# Designing a nanobody against an archaeal NUDIX protein

The target is a NUDIX domain-containing protein from a Thermoproteota archaeon: MEYLILCDEQGNPIGKATIEECHRGEGKRHLAFVIFIFNEKKEILIQKRAKNKRFPEYWEVPASHLFYGETWEEALSRTLRKELGINEKLEFKRILSFNYKSKGEREEDVENEHCVVFSCKYDKTIKINLNEASEYKFEKFNDINLNKYKFADWFTIPYKILTEKYKIEELIP

The starting nanobody, numbered sequentially: QVQLVESGGGLVQPGRSLRLSCAASGYTISTGLMAWYRQAPGKQRELVASIFGGGNTDYADSVKGRFTISRDNGKNTVYLQMNSLKPEDTAVYYCNVLLEDYWGQGTQVTVSS

Backbone model:
């Protein structure tokens, strides 16, 4: 059985709970992360969530939970491997964190997270896992139109902060 | 930098007790997720016990009721009280900051008649 790490507003670990417990009702705050993957053209990878997932068909960046028993590096590697077929060890930059709650269209579409924003570089072939996402594309980082798609909050919130307060050179490892 | 120094290991007879200590420097343990792992010869490292910020604890089934993790925030030190030791508890015990991958060098515990 997989457990998530419950945390306070500062992201300090205070306990554990199952995935189901964390996404029921109002949700329980737990540790999570998103990954802004840059290529040589300074584009980021965005993806459309598969129909069978919570927040179905929302556009996002690769994202996952931190499981109890993992380090951050282990969780990042697991996510890149599982969702994109990336098996190489990559250098990650930890940029910022934020708290958010999100509710989608269905009752089970609930998130309550302390989310850490990471970035990395990758220029090779992506092998998308269709159970996780139905589409992906690379988009110029500064040119993403937030009205073009239904974007998840765990993308739009950090995206606005990053584009407003950082130079792109600060974001790329 | 972060250092974790384990102590308290040794050779003991089955049924006896040991108390392991892990002194931390360069890291504040009171809000972290601190853990004890162990590794027996030829086996994978396994999580034994953990303590969260606020004092919640978790234990592997193999040690529940026998081992107790605790900490002294004033001394920045984590403890593992090991009672009713069995030969299968023989291992090198490591202190760890779980999320950040900081490890001590380990202390040997040998339970043998």
């Amino acid at each position: 059985m997989e457990y998530l790490i419950l945390c306070d507003e500062q992201g300090n670990p205070i306990g554990k709970a199952t995935i189901e417990e964390c996404h029921r009702g109002e949700g329980k705050r737990h540790l999570a992360f998103v990954i802004f993957i840059f290529n040589e053209k300074k584009e980021i990878l965005i993806q459309k969530r598969a129909k069978n997932k919570r927040f179905p068909e929302y556009w996002e960046v690769p994202a996952s939970h931190l499981f109890y028993g993992e380090t951050w590096e282990e969780a990042l590697s697991r996510t890149l491997r599982k969702e994109l077929g990336i098996n190489e060890k990559l250098e990650f930059k930890r940029i910022l964190s934020f708290n958010y709650k999100s509710k989608g269209e269905r009752e089970e579409d609930v998130e309550n997270e302390h989310c850490v924003v990471f970035s990395c570089k990758y220029d090779k072939t992506i092998k998308i896992n269709l159970n996780e996402a139905s589409e992906y594309k690379f988009e110029k980082f500064n040119d993403i139109n937030l009205n073009k798609y239904k974007f998840a909050d765990w993308f739009t919130i950090p995206y606005k902060i990053l584009t407003e307060k950082y130079k792109i050179e600060e974001l790329i490892p | 930098q972060v250092q974790l120094v384990e102590s308290g290991g040794g050779l003991v007879q089955p049924g006896r007790s040991l108390r392991l200590s892990c002194a931390a420097s360069g890291y504040t343990i009171s809000t972290g997720l601190m853990a004890w792992y162990r590794q027996a010869p030829g086996k994978q490292r396994e999580l034994v016990a953990s303590i969260f910020g606020g004092g919640n604890t978790d234990y592997a089934d193999s040690v529940k009721g026998r081992f107790t993790i605790s900490r002294d925030n004033g001394k920045n030190t984590v403890y593992l009280q090991m009672n009713s030791l069995k030969p299968e508890d023989t291992a090198v015990y490591y202190c760890n900051v779980l999320l950040e991958d900081y490890w001590g060098q380990g202390t040997q515990v040998t339970v043998s008649s």

All structures and outcomes here are computed predictions, and no binding was measured.

1. What does F52L do in the binder's CDR2? It is predicted to bind far worse. Phe52 lies against the target's Pro13, Ile14, Gly15 and Tyr68, and with leucine there the nanobody cannot be placed reliably. A flat ring probably covers this stretch better than a smaller, branched side chain.

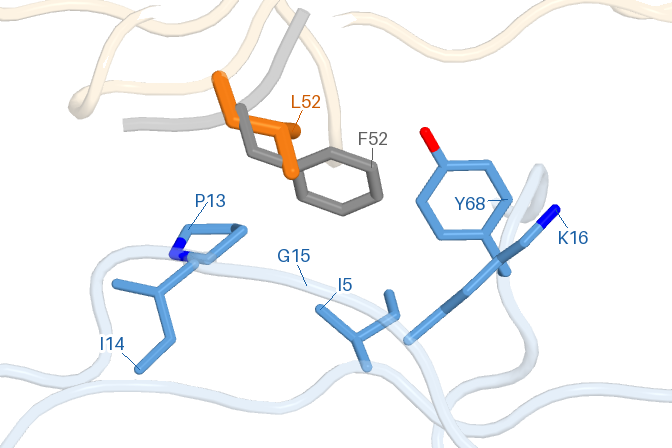
F52L near target Pro13, Ile14, Gly15 and Tyr68, with the old side chain gray, the new one orange and the target blue. The close-ups each come from a single predicted structure, whose polar contacts are dashed; the text goes by what most predictions agree on, which may be fewer bonds.

2. How does L99P fare in CDR3? It is predicted to bind better and becomes the best design so far. Leu99 touched the target's Pro13 and Leu66. Proline meets Leu31, Leu66, Thr71 and Trp72 and keeps the backbone hydrogen bond to Trp72. The binder's Asp101 gains hydrogen bonds to target Thr71 and Glu73, while CDR2 loses those to Pro13 and Ile14. Proline's rigid ring may hold the loop in a useful shape.

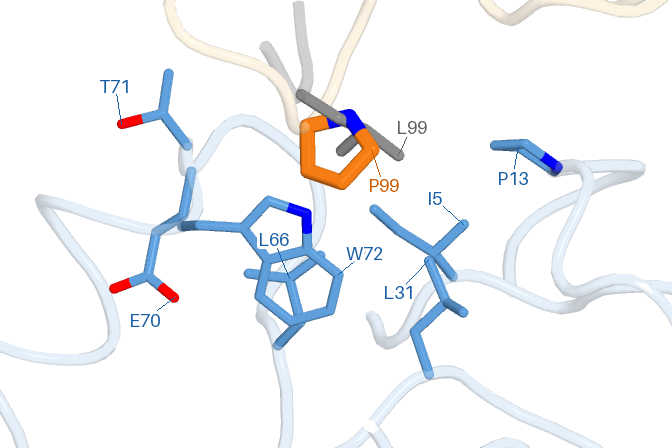
L99P with target Pro13, Leu31, Leu66, Thr71 and Trp72.

3. What about L33F in CDR1 together with S50L in CDR2? Predicted binding improves, so both join Pro99 in the best design so far. Position 33 keeps the target's Pro13 but leaves Tyr68, and Leu50 trades serine's hydrogen bond to Tyr68 for nonpolar contact. The nanobody shifts, bringing its framework Tyr37 and Leu47 against target Thr71 and Gly69. The larger hydrophobic side chains may fill the interface better, though neither replacement is tested alone.

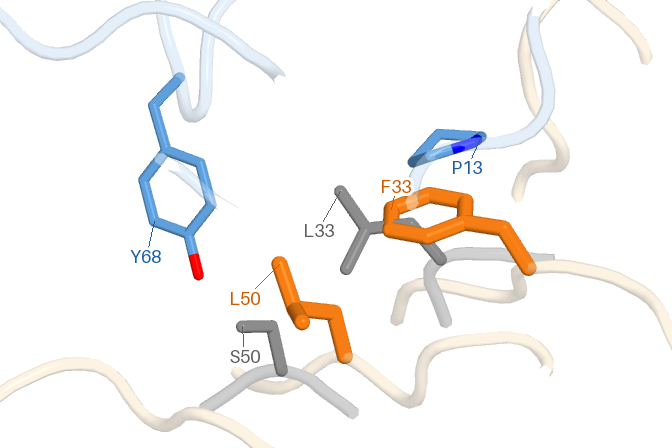
L33F and S50L beside target Pro13 and Tyr68.

4. How does F52K compare? Binding is predicted to be much worse. The ring's contact with target Pro13, Ile14 and Gly15 gives way to an uncertain placement of the whole binder. Lysine is flexible and charged, probably a poor cover for this patch, especially near the target's Lys16.

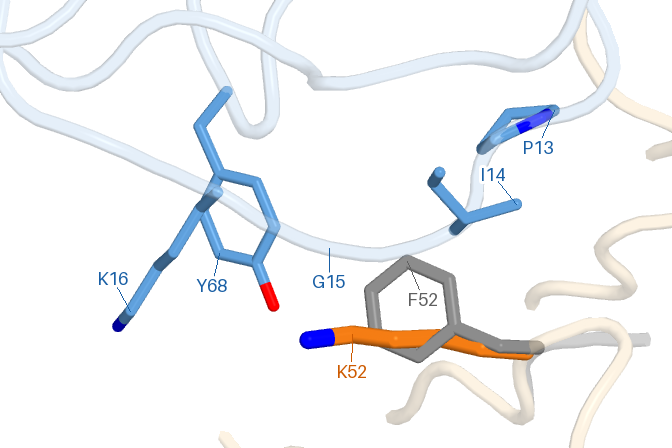
F52K overlaid on the earlier pose, near target Pro13, Ile14, Gly15 and Lys16.

5. What happens with P99L, restoring the original residue? This design is predicted to bind far worse. Since step 3, Pro99 has rested on the target's Gly11 and Asn12, with backbone hydrogen bonds to Trp72 and Arg94. Leucine keeps the Trp72 bond and touches Leu66, but the binder's Leu98 loses both of those residues. Binder Asp101 also approaches target Glu73, a like charge. A salt bridge from binder Glu100 to Arg94 apparently cannot compensate.

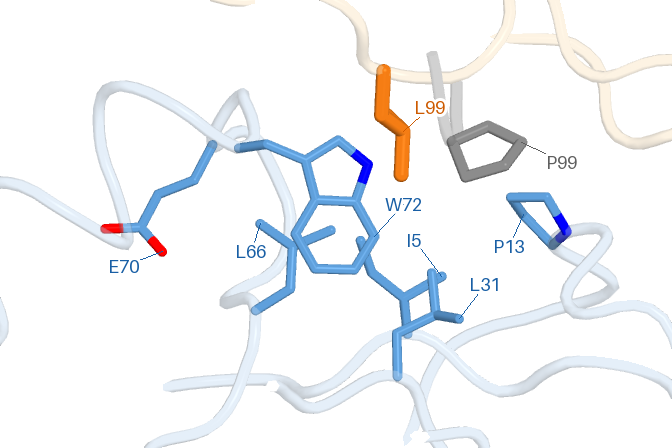
P99L with the old binder overlaid on the new pose, near target Pro13, Leu66 and Trp72.

6. What is the effect of D101Q in CDR3? Predicted binding drops sharply. Asp101 lies against the target's Trp72, and the glutamine variant finds no dependable position. That contact alone does not explain the loss, though aspartate's short side chain or its charge may help organize the loop.

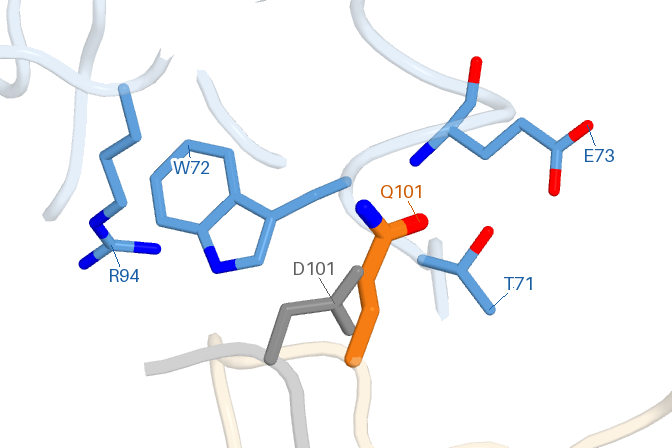
D101Q overlaid on the earlier pose, near target Thr71, Trp72, Glu73 and Arg94.

7. How does P99F fare? It is expected to bind much worse. Phenylalanine leaves the target's Gly11 and Asn12 for Ile5 and Leu66. As in step 5, binder Leu98 loses Leu66 and Trp72, and binder Asp101 nears Glu73. Both large side chains seem to take over the space that Leu98 occupies when proline is its neighbor.

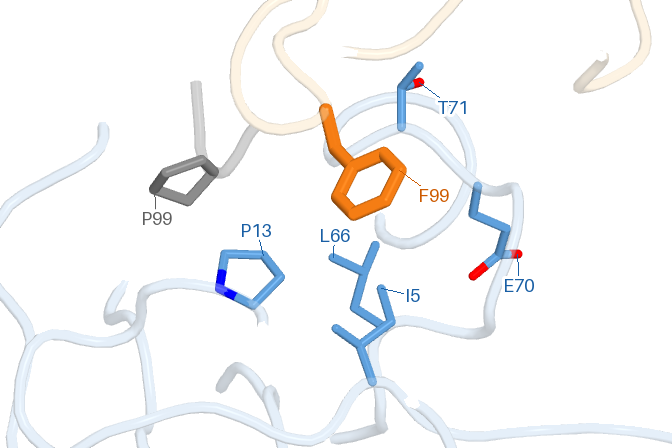
P99F with the old binder overlaid on the new pose, near target Ile5, Pro13 and Leu66.

8. What does the added hydroxyl of F33Y do? The variant is predicted to bind worse. Tyr33 keeps the target's Pro13, adds Ile5 and hydrogen bonds to the Gly69 backbone. However, the binder shifts, and its Tyr37 loses its own bond to Gly69 and its contact with Thr71. The new hydrogen bond seems to come at the framework's expense.

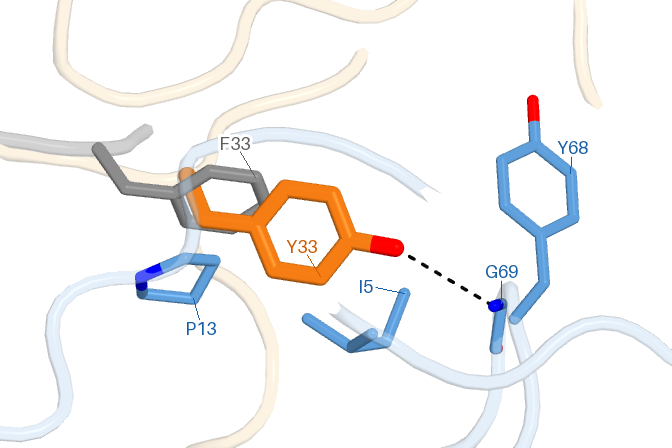
F33Y with target Ile5, Pro13, Tyr68 and Gly69.

9. How does D58Q in CDR2 turn out? Binding is predicted to be far worse, and the model cannot settle on a complex. Asp58 forms a salt bridge with the target's Lys16 and a hydrogen bond with Tyr68. Glutamine can still hydrogen bond, but it is longer and neutral, suggesting that a well-placed negative charge matters.

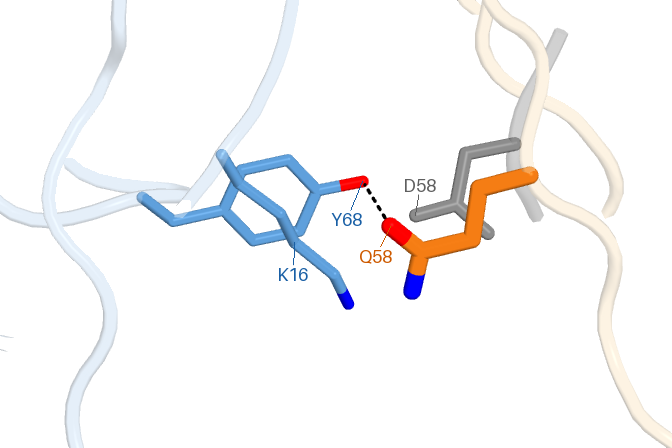
D58Q beside target Lys16 and Tyr68.

10. What follows from combining F52S and D58W? The pair is predicted to bind much worse, with no trustworthy placement. Serine removes the ring over target Pro13 to Gly15, and tryptophan removes the charge facing Lys16. Either could be responsible, given steps 1, 4 and 9.

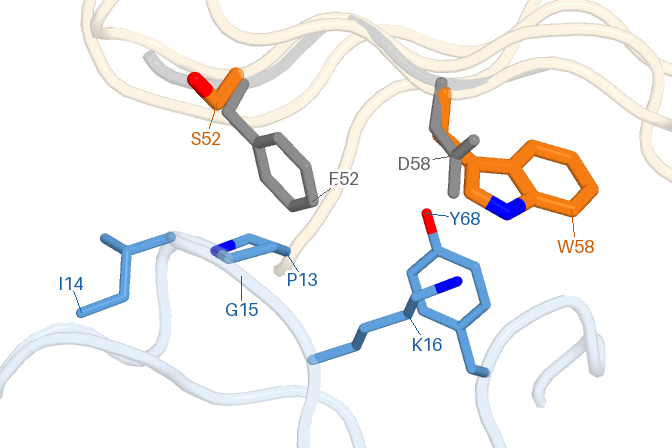
F52S and D58W overlaid on the earlier pose, near target Pro13 to Lys16 and Tyr68.

11. What about G53L with E100T? Predicted binding is about the same, and the best design so far stands. Gly53 only grazed the target's Pro13, whereas leucine makes a backbone hydrogen bond to it and touches Ile14. Glu100 lay loosely by target Trp72 and Arg94, and threonine makes a backbone hydrogen bond to Trp72. These extra contacts bring no net gain.

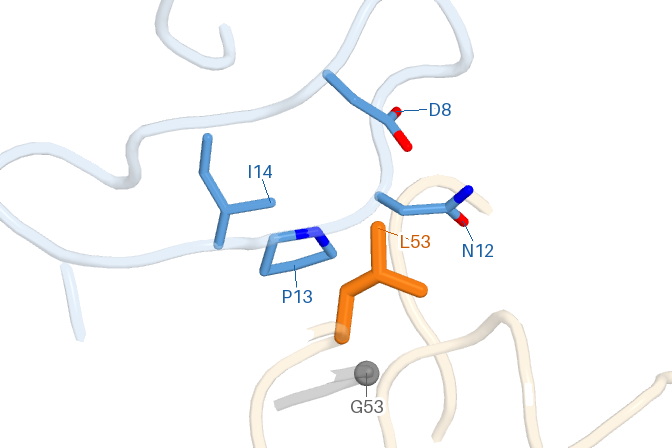
G53L near target Asp8, Asn12, Pro13 and Ile14.

12. How do G54D and E100D fare together? They are predicted to bind far worse, leaving the binder's position unresolved. Gly54 had no lasting target contact and Glu100 only faint ones with Trp72 and Arg94, so lost contacts do not explain this. Replacing glycine might strain the CDR2 turn, but the two effects cannot be separated.

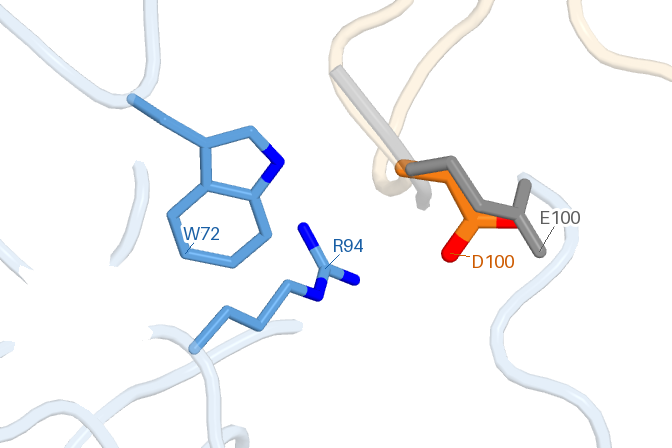
E100D overlaid on the earlier pose, near target Trp72 and Arg94.

13. What does L98T do in CDR3? Predicted binding falls steeply, and no reliable complex emerges. Leu98 sits among the target's Pro13, Leu66 and Trp72. Threonine is shorter and partly polar, so it probably leaves this hydrophobic patch poorly filled.

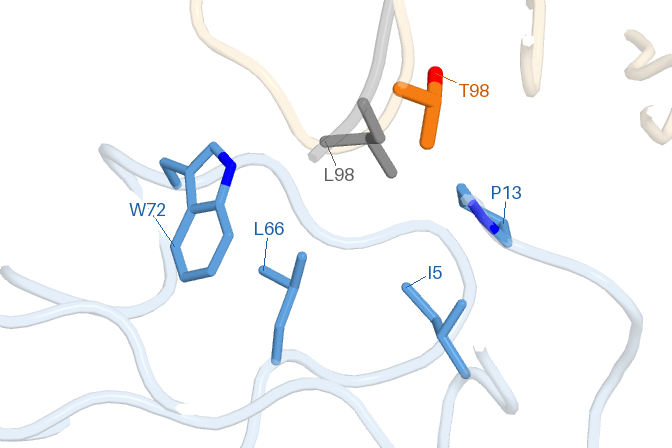
L98T overlaid on the earlier pose, near target Pro13, Leu66 and Trp72.

14. What happens with P99Q and D101I? The combination is predicted to bind worse. Gln99 keeps a backbone hydrogen bond to the target's Arg94 but loses Gly11, Asn12 and Trp72. Position 101 moves from Trp72 to Glu73, Phe92 and Phe118, and binder Leu98 leaves Pro13. The loop seems to adopt a less favorable arrangement despite isoleucine's new hydrophobic partners.

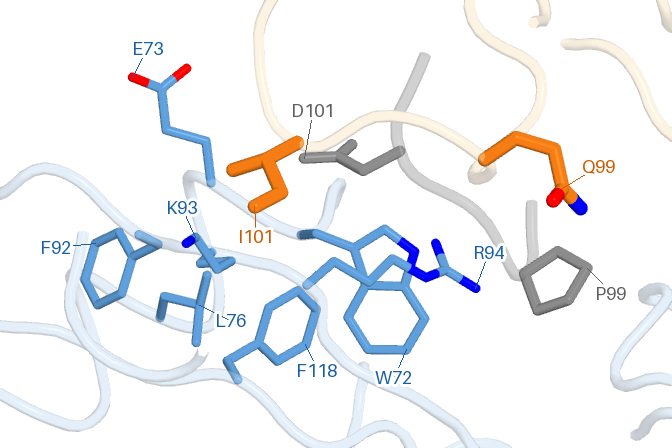
P99Q and D101I with the old binder overlaid on the new pose, near target Trp72, Glu73, Phe92, Arg94 and Phe118.

15. How does D58K with E100Q compare? Binding is expected to be worse. Position 58 gives up the target's Lys16 and Tyr68 for a salt bridge with Glu74 and a hydrogen bond to Gly69, while Gln100 bonds to Asn12. The nanobody shifts, and its framework loses its contacts with Gly69 and Thr71. Charge reversal plausibly drives the move, though Gln100 may contribute.

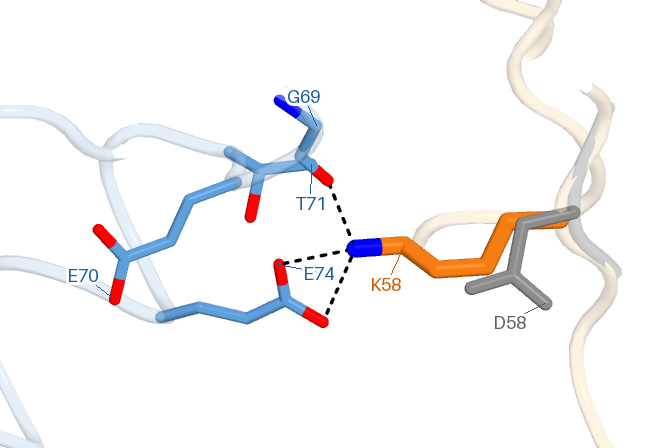
D58K with the old binder overlaid on the new pose, near target Gly69, Glu70, Thr71 and Glu74.

16. What comes of D58F plus L98M? This pair is predicted to bind far worse and cannot be placed with any certainty. Phenylalanine cannot form aspartate's salt bridge with target Lys16, and methionine puts a more flexible chain where leucine met Pro13, Leu66 and Trp72. Losing the charge could be enough, so methionine's own effect is unknown.

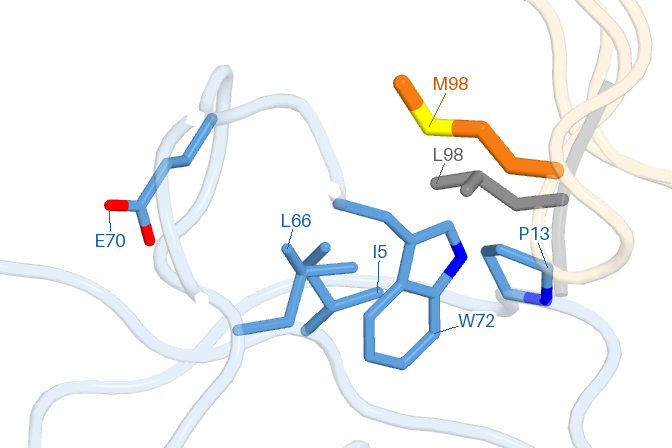
L98M overlaid on the earlier pose, near target Pro13, Leu66 and Trp72.

17. How do F33L and F52Y fare? Together they are predicted to bind much worse. Leu33 still touches the target's Pro13, and Tyr52 still covers Pro13 to Gly15. Elsewhere, binder Tyr37 loses its hydrogen bond to Gly69, and binder Leu98 loses Pro13. These modest changes only partly explain so large a drop.

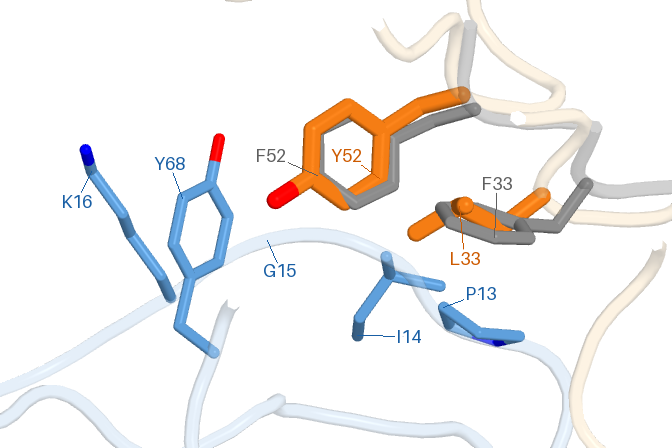
F52Y and F33L near target Pro13, Ile14, Gly15 and Tyr68.

18. What about F33L with G53L? Predicted binding is far worse. Leu33 retains the target's Pro13, and Leu53 merely brushes Asn12 and Pro13. The binder shifts, separating its Phe52 from Pro13, Tyr37 from Thr71 and Leu47 from Gly69. Because G53L was tolerated alongside E100T, and step 17 also included F33L, the missing ring at 33 is the likelier cause, though it is not isolated.

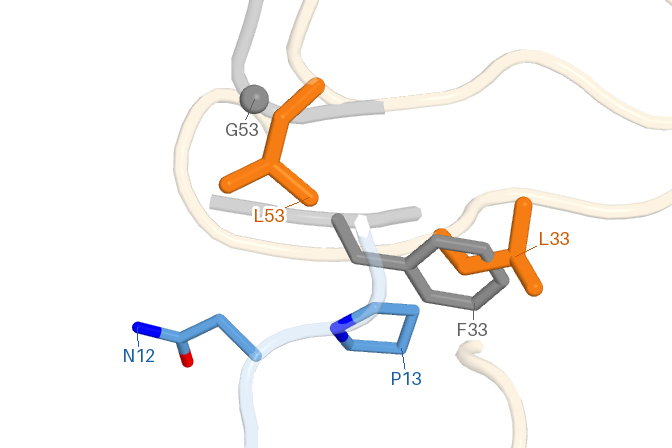
F33L and G53L beside target Asn12 and Pro13.

The best design overall comes from step 3. It carries L33F, S50L and L99P, has a confidently modelled interface and is predicted to bind better than the start: QVQLVESGGGLVQPGRSLRLSCAASGYTISTGFMAWYRQAPGKQRELVALIFGGGNTDYADSVKGRFTISRDNGKNTVYLQMNSLKPEDTAVYYCNVLPEDYWGQGTQVTVSS

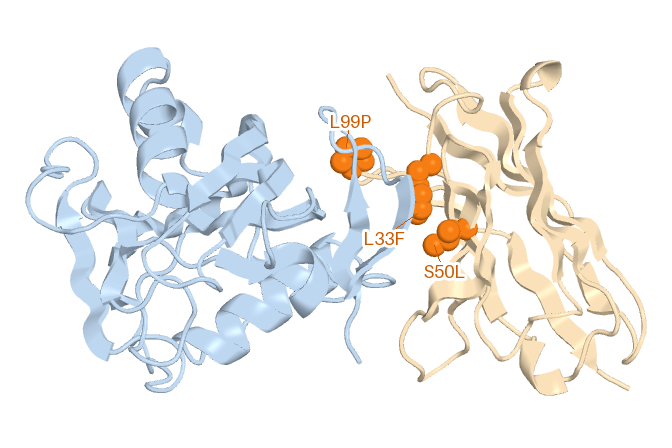
The final complex, with the target pale blue, the binder pale orange and side chains that differ from the start as orange spheres.

For this target, the predictions favor hydrophobic cover around Pro13. The binder supplies Phe52 along the target's Pro13 to Gly15, Phe33 against Pro13, and Leu98 among Pro13, Leu66 and Trp72. They also favor a short acidic residue, Asp58, facing target Lys16 and Tyr68, with the binder's nonpolar Leu50 against that same tyrosine.

In CDR3, the preference is for compact, rigid Pro99, whose backbone bonds to target Trp72 and Arg94, and for Asp101 beside Trp72. The framework contributes too, with Tyr37, Leu47 and Trp103 meeting the target's Gly69 and Thr71. Binder positions 53 and 100 tolerate leucine and threonine together, without benefit.

The predictions argue against removing the ring at 52 or the negative charge at 58, and against threonine at 98, large hydrophobic residues at 99 or glutamine at 101. They also discourage new contacts that pull the framework off the target, as those of tyrosine at 33 appear to do.